How can a small helical protein cover an oily surface while also satisfying the acidic side chains and exposed backbone along its edges? That is the problem this site poses to a 77-residue minibinder. The target is a helix-turn-helix domain protein from unclassified Caudoviricetes, possibly just one domain of it.

Target sequence: MQSIQTIVTRLVKNYLNNSGITQKTLAAALGITQPTLSRKLTGIRTWSLDELDQLIQIGVPIGLDVFGAAINEEYAQKESK

Starting binder: SRRRYRLLIRLFREVVPNATPEERRLYFNILKRIYDQLAQDPDEEEIAEVERFFSTVEAALDSGADDWDALLDALAA

Co-folded model of the target and the binder:
């Protein structure tokens, strides 16, 4: 079962790819440095609830997609025996 | 001061209106996982408020509640 942290990271990566904005631009919008964002994207550092709220306000599709991704992970694990 | 608490309510409100009772319980369990994994160093007031929220929602799920807008509005007040 993948953690919520892994799901959020995947959604942020998808947003960067789809939007075309740079990590530098996203980091600035979050109020963190680009190296800090890079560590979150590689799994070295975790996301906080405050950062989740900021991602939602920026327009990263976190709300419904986190729930959908978590459920899909659970079903995929049960079926992939 | 209640920013994380309001976020939990906002997240659950996004999924609850279009969900079956069975789906609402799944979403509720995911909501608890979101809090457990992303809430860093909550103070005593946050812990108490969030535990009361989770207990109230769980009781509503167990009783078969269907007026979720009213419940979530009351919890957000």
């Amino acid at each position: 079962m993948q953690s919520i942290q892994t799901i959020v990271t995947r959604l942020v990566k998808n947003y960067l790819n789809n939007s075309g904005i740079t990590q530098k631009t996203l980091a600035a919008a979050l109020g963190i440095t680009q190296p800090t964002l890079s560590r979150k994207l590689t799994g070295i550092r975790t996301w906080s609830l405050d950062e989740l709220d900021q991602l939602i306000q920026i327009g990263v599709p976190i709300g419904l997609d986190v729930f959908g991704a978590a459920i899909n992970e659970e079903y995929a694990q049960k079926e992939s025996k | 001061s209640r920013r994380r608490y309001r976020l939990l309510i906002r997240l659950f409100r996004e999924v609850v209106p279009n969900a079956t009772p069975e789906e609402r319980r799944l979403y509720f369990n995911i909501l608890k996982r979101i809090y457990d994994q992303l809430a860093q160093d909550p103070d005593e007031e946050e812990i108490a408020e969030v535990e009361r929220f989770f207990s109230t929602v769980e009781a509503a799920l167990d009783s078969g509640a269907d007026d979720w807008d009213a419940l979530l509005d009351a919890l957000a007040a």

The structures here are modeled, so every effect on binding is a prediction rather than a measurement.

At the start, the binder's first helix runs past target Leu49, Asp50 and Asp53 toward Phe67. Its second helix covers target Phe67, Ile4 and the segment from Trp47 to Leu52. Each round mutates the parent, meaning the best binder so far.

What does Leu11Val do in the first helix? Predicted binding is reduced. Valine still touches target Phe67, as leucine does, but its shorter side chain may fill the space less well. The parent keeps Leu11.

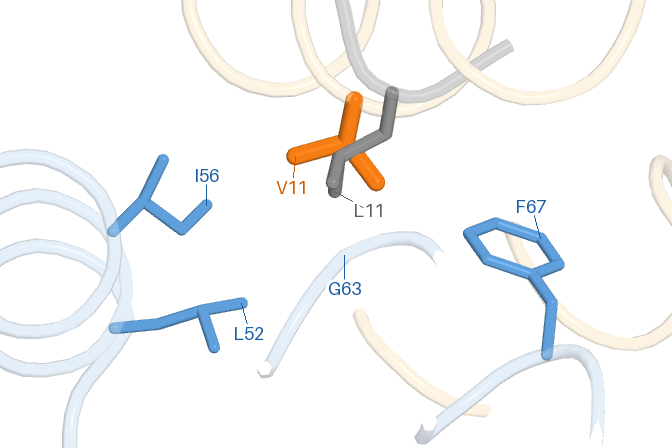
Leu11Val, with the old side chain gray, the new one orange, and target Leu52, Ile56, Gly63 and Phe67 blue. In every panel, a dashed line is a polar contact in that particular model; a bond that most other predictions lack is treated as absent in the text.

How do Arg33His and Leu38Arg fare in the second helix? Predicted binding is far weaker, and the variant cannot be placed reliably on the target. The parent's Arg33 hydrogen-bonds to the backbone of target Gln2 and pairs with target Glu74, while its Leu38 nestles among target Ile4, Trp47, Leu49 and Leu52. Either losing reach at 33 or burying a charge at 38 could be responsible. Neither mutation is kept.

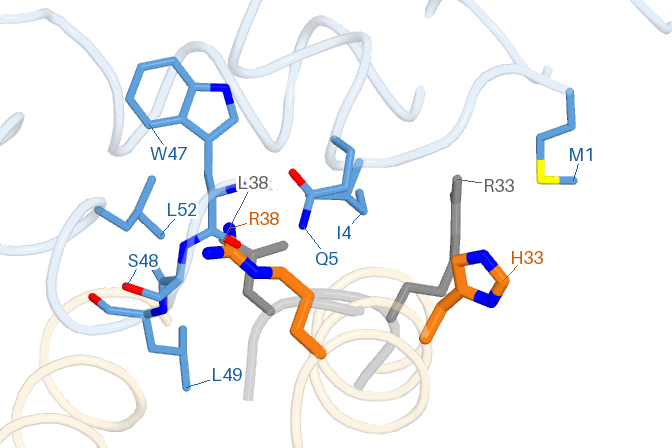
Leu38Arg and Arg33His overlaid on the parent's pose, near target Met1, Ile4, Trp47 and Leu49.

What follows from Arg4Ser with Leu38Thr? The pair is predicted to be harmful and is dropped. Serine loses Arg4's salt bridge to target Asp50 and only grazes target Leu49. Threonine keeps target Ser48, Leu49 and Leu52 but loses Ile4, Gln5, Trp47 and the backbone hydrogen bond to Leu49. New contacts from binder Arg3 to target Asp50 and binder Leu26 to target Tyr75 apparently do not compensate.

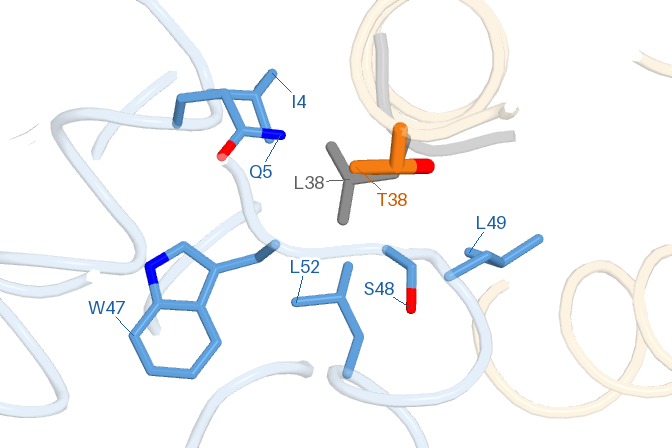
Leu38Thr among target Ile4, Gln5, Trp47, Ser48, Leu49 and Leu52.

And Arg4His alone? Predicted binding is improved. Histidine gives up the salt bridge to target Asp50 but hydrogen-bonds to it, resting against both it and target Leu49. Binder Arg3 now pairs with that aspartate, so the two neighbors may serve this acidic edge better than before. His4 enters the parent.

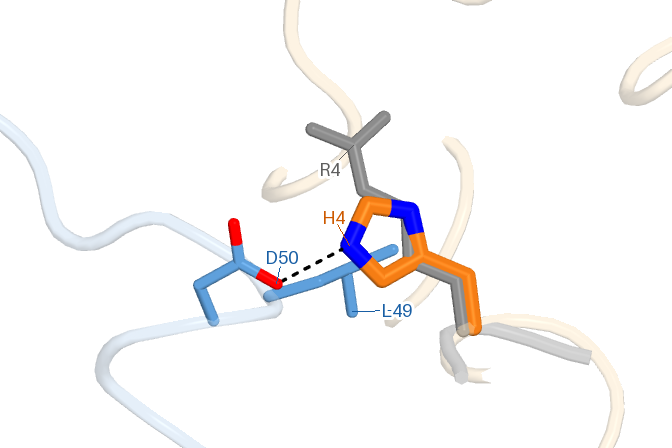
Arg4His beside target Leu49 and Asp50.

What happens when Ile30Trp, Gln37Thr and Leu38Val come together? Predicted binding is sharply reduced, with no dependable bound arrangement. The parent's Ile30 lies against target Phe67, Ala70 and Ile71, and its Gln37 hydrogen-bonds to the backbone of target Ile4. Tryptophan may crowd its site, while threonine and valine shorten the reach of 37 and 38 and suit helices poorly. These effects cannot be separated, and the parent stands.

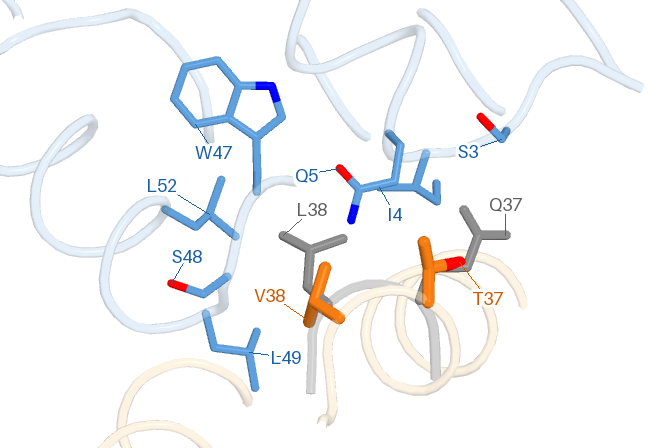
Leu38Val and Gln37Thr superimposed on the parent's pose, near target Ile4, Gln5, Trp47 and Leu49.

How does the binder respond to Leu26Gln, Gln37Glu and Leu38His? Predicted binding is stronger, and all three carry forward. Glu37 keeps the hydrogen bond to the backbone of target Ile4 and adds one to that of Gln5, plausibly because a carboxylate suits the free amide groups at the start of a helix. His38 retains most of leucine's packing and the backbone bond to target Leu49, while position 26 stays peripheral. Binder Ile34 regains target Val66, and binder Leu7 loses target Asp53. No single mutation can take the credit.

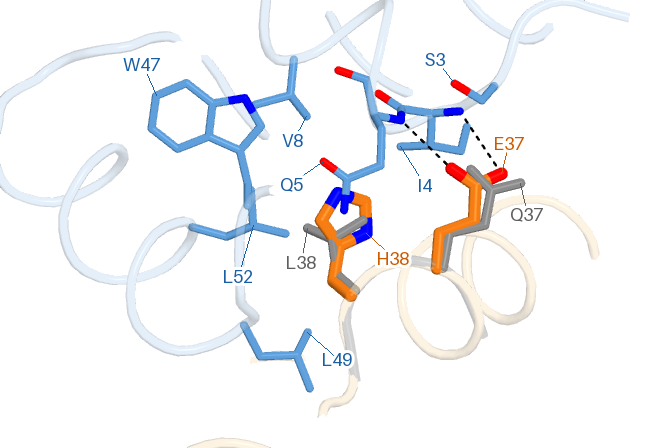
Leu38His and Gln37Glu with target Ser3, Ile4, Gln5, Trp47, Leu49 and Leu52.

What is the effect of Pro17Glu, in the loop after the first helix? Predicted binding is essentially unchanged. Neither residue makes lasting contact with the target, which probably explains the indifference. Pro17 stays.

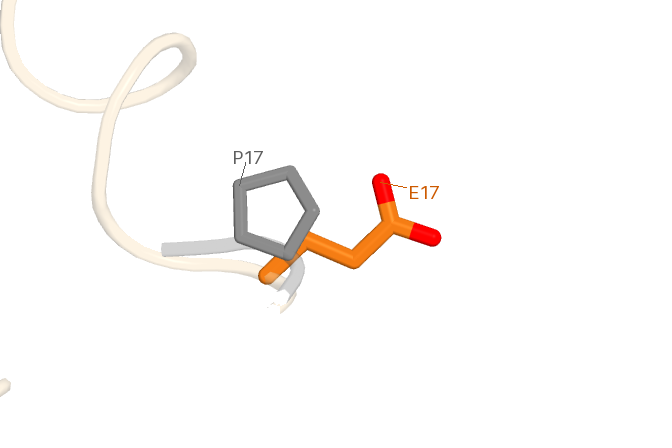
Pro17Glu, with no target residue near enough to draw.

Where does Leu11Ile lead? It is predicted to be very harmful, leaving no trustworthy model of the complex. The parent retains Leu11 against target Phe67. Isoleucine matches leucine in size but, like valine, branches next to the backbone, which suggests that this shape fits the site or the helix badly.

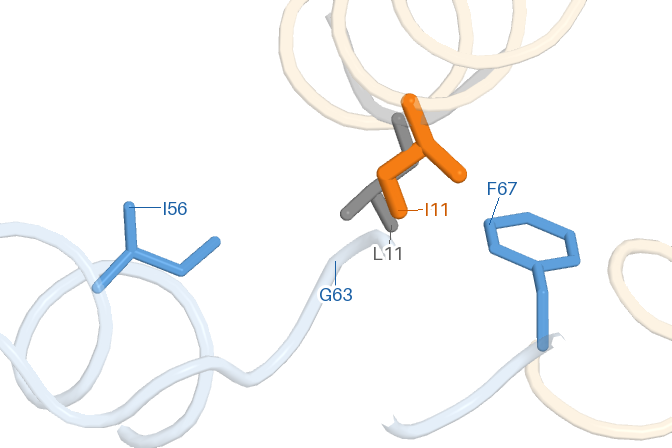
Leu11Ile placed on the parent's pose, near target Ile56, Gly63 and Phe67.

What about Leu7Glu with Glu37Arg? Predicted binding is much weaker, and the binder's placement becomes uncertain. Position 7 trades a nonpolar contact with target Leu49 for a negative charge near the target's aspartates. Arginine at 37 cannot accept hydrogen bonds from the target backbone as glutamate can. Either could explain the loss, and both are discarded.

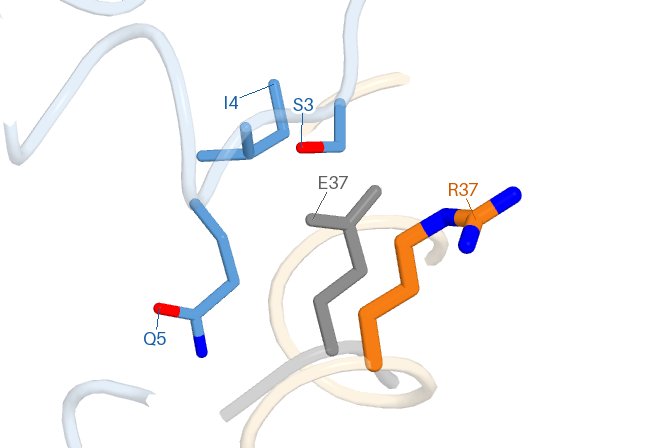
Glu37Arg overlaid on the parent's pose, beside target Ser3, Ile4 and Gln5.

How do Glu14Lys, Arg33Ile and Glu37Gln perform together? Predicted binding is greatly reduced, and no reliable complex emerges. All three parent side chains hydrogen-bond to the target backbone: Glu14 at Leu64, Arg33 at Gln2, and Glu37 at Ile4 and Gln5. Because earlier parents accommodate Gln37, the other mutations are likelier culprits, though neither is isolated. The parent is retained.

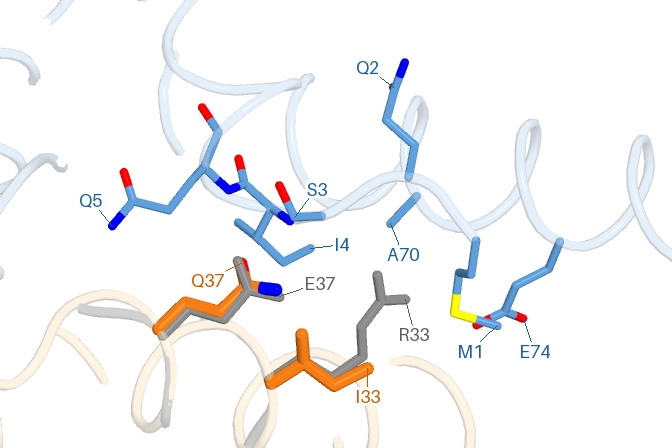
Arg33Ile and Glu37Gln set on the parent's pose, near target Met1, Gln2, Ile4, Gln5 and Glu74.

What comes of Arg24Ala in the second helix and Phe53Leu in the third? Predicted binding is improved, and both join the parent. Neither position touches the target consistently, before or after. Elsewhere, binder Leu7 regains target Asp53 and binder Val15 regains target Leu64. A shift in how the helices settle is possible, but direct contacts do not explain the gain.

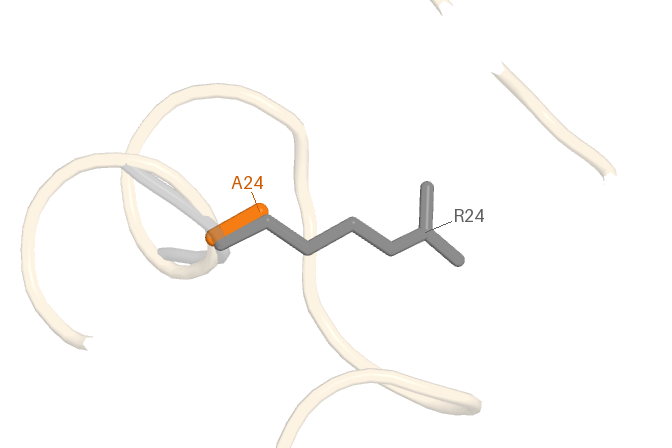
Arg24Ala, with no target residue within drawing range.

How does the pairing of Leu11Met and Glu14Arg turn out? It is predicted to be harmless, with no clear gain, and is not adopted. Methionine keeps target Phe67 and also reaches Ile56. Arginine loses Glu14's hydrogen bond to the backbone of target Leu64, and binder Val15 loses its contact with that residue. Gains and losses may cancel, and position 11 seems to tolerate an unbranched nonpolar chain.

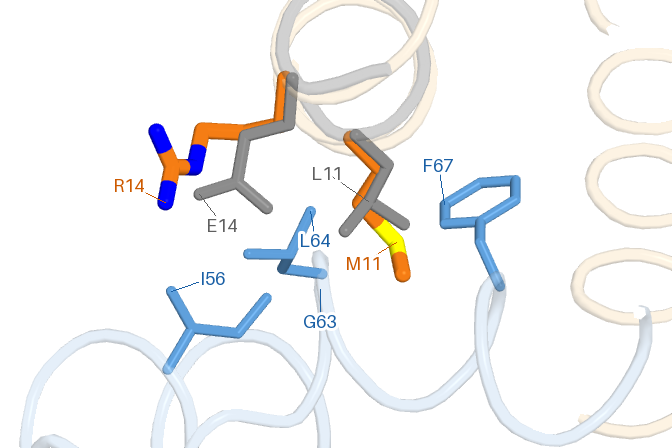
Leu11Met and Glu14Arg near target Ile56, Gly63, Leu64 and Phe67.

What does Leu31Ile do in the second helix? Predicted binding is far weaker, so Leu31 stays. Both side chains contact target Phe67, but in the variant, binder Glu14 and Val15 lose their hold on target Leu64. Moving the branch point may disturb the neighboring helix, a reminder that similar residues can have different effects beyond their own contacts.

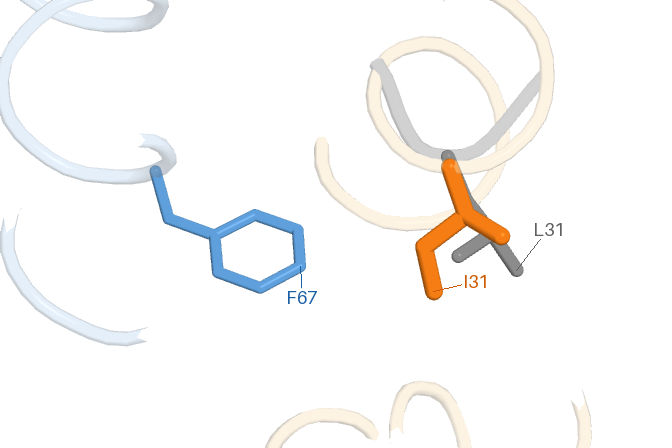
Leu31Ile beside target Phe67.

What results from Val15Met, His38Leu and Ala39Phe? The set is predicted to be harmful and is left behind. Met15 keeps target Leu64 but exchanges Phe67 for Asp65. Leu38 lacks the hydrogen bond that His38 makes to target Gln5 in this parent, while Phe39, in a loop, leans more fully on target Leu49. Binder Leu11 and Tyr27 switch from target Phe67 to Leu64, and binder Glu14 loses its hydrogen bond. Poorer coverage of the target's phenyl ring may outweigh the added packing.

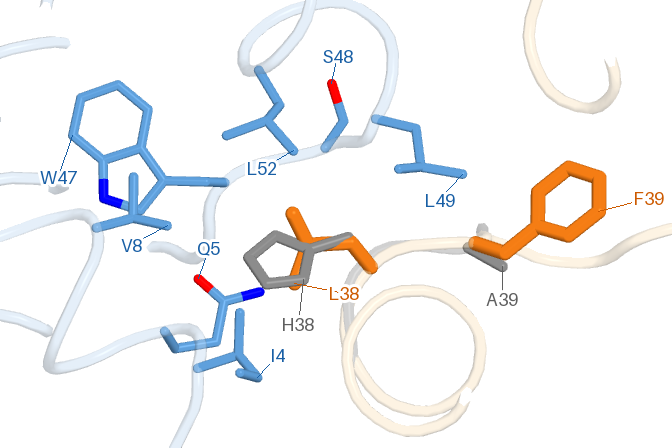
His38Leu and Ala39Phe with target Ile4, Gln5, Trp47, Ser48 and Leu49.

And Glu14Trp by itself? Predicted binding is reduced. Tryptophan lies against target Gly63 but forfeits the hydrogen bond to the backbone of target Leu64. Bulky packing seems a poor substitute for that polar contact, and the parent keeps Glu14.

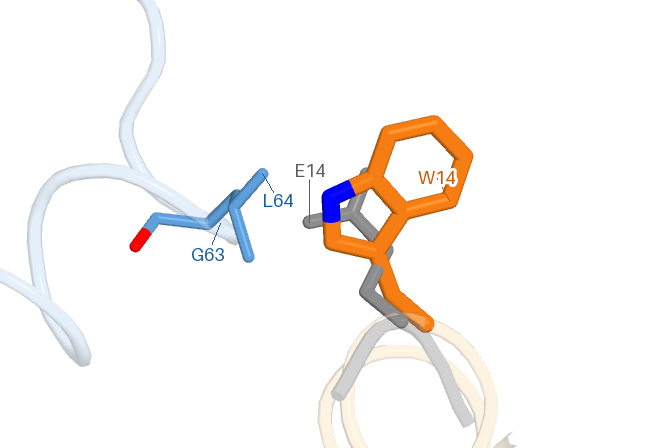
Glu14Trp next to target Gly63 and Leu64.

How do Leu7Asn, Leu11Lys and Glu46Ala fare? Predicted binding is severely reduced, with no credible placement on the target, and none is kept. The parent's Leu7 rests on target Leu49 and Asp53 and its Leu11 on target Phe67, whereas its Glu46, in the third helix, only brushes Leu49. Putting polar and charged groups in place of the leucines is the likeliest cause, though the round does not isolate it.

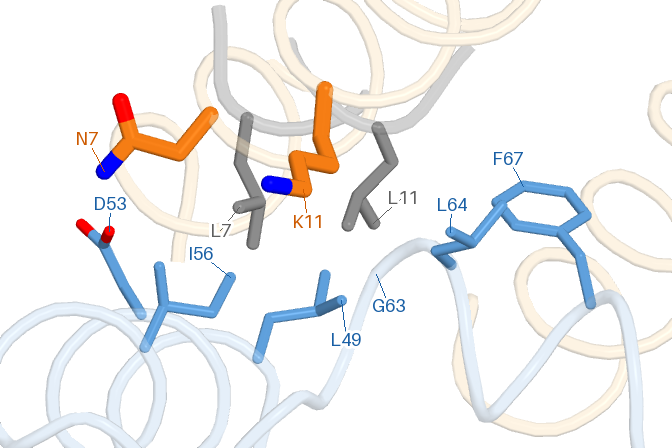
Leu11Lys and Leu7Asn superimposed on the parent's pose, near target Leu49, Asp53, Ile56 and Phe67.

The best design overall carries Arg4His, Arg24Ala, Leu26Gln, Gln37Glu, Leu38His and Phe53Leu. Its predicted binding is far stronger than that of the starting binder, and its interface is modeled with confidence.

Final binder: SRRHYRLLIRLFREVVPNATPEEARQYFNILKRIYDEHAQDPDEEEIAEVERLFSTVEAALDSGADDWDALLDALAA

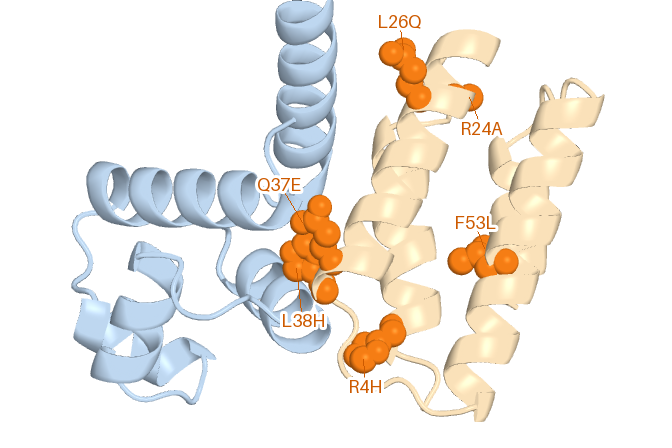
The final complex, with the target pale blue, the binder pale orange, and side chains that differ from the start as orange spheres.

The predictions favor a nonpolar cradle for target Phe67, built from binder Leu11, Val15, Tyr27, Ile30, Leu31 and Ile34, with binder Leu7 and Tyr35 covering target Leu49. Shape appears to matter as much as oiliness: leucine is preferred to isoleucine at 11 and 31, and methionine seems acceptable at 11.

Around that core, they favor well-placed polar groups. Binder Arg3 and His4 engage target Asp50, and binder Arg10 pairs with target Asp53. Binder Glu14, Arg33 and Glu37 hydrogen-bond to the target backbone, while binder His38 combines packing with a hydrogen bond to target Gln5. Support for the choices at 33, 37 and 38 comes only from combined mutations.

The predictions disfavor branching next to the backbone at binder positions 11 and 31, and tryptophan at 14. Less certainly, they argue against polar replacements for the leucines at 7 and 11, shorter side chains at 33, and arginine or small branched residues at 37 and 38.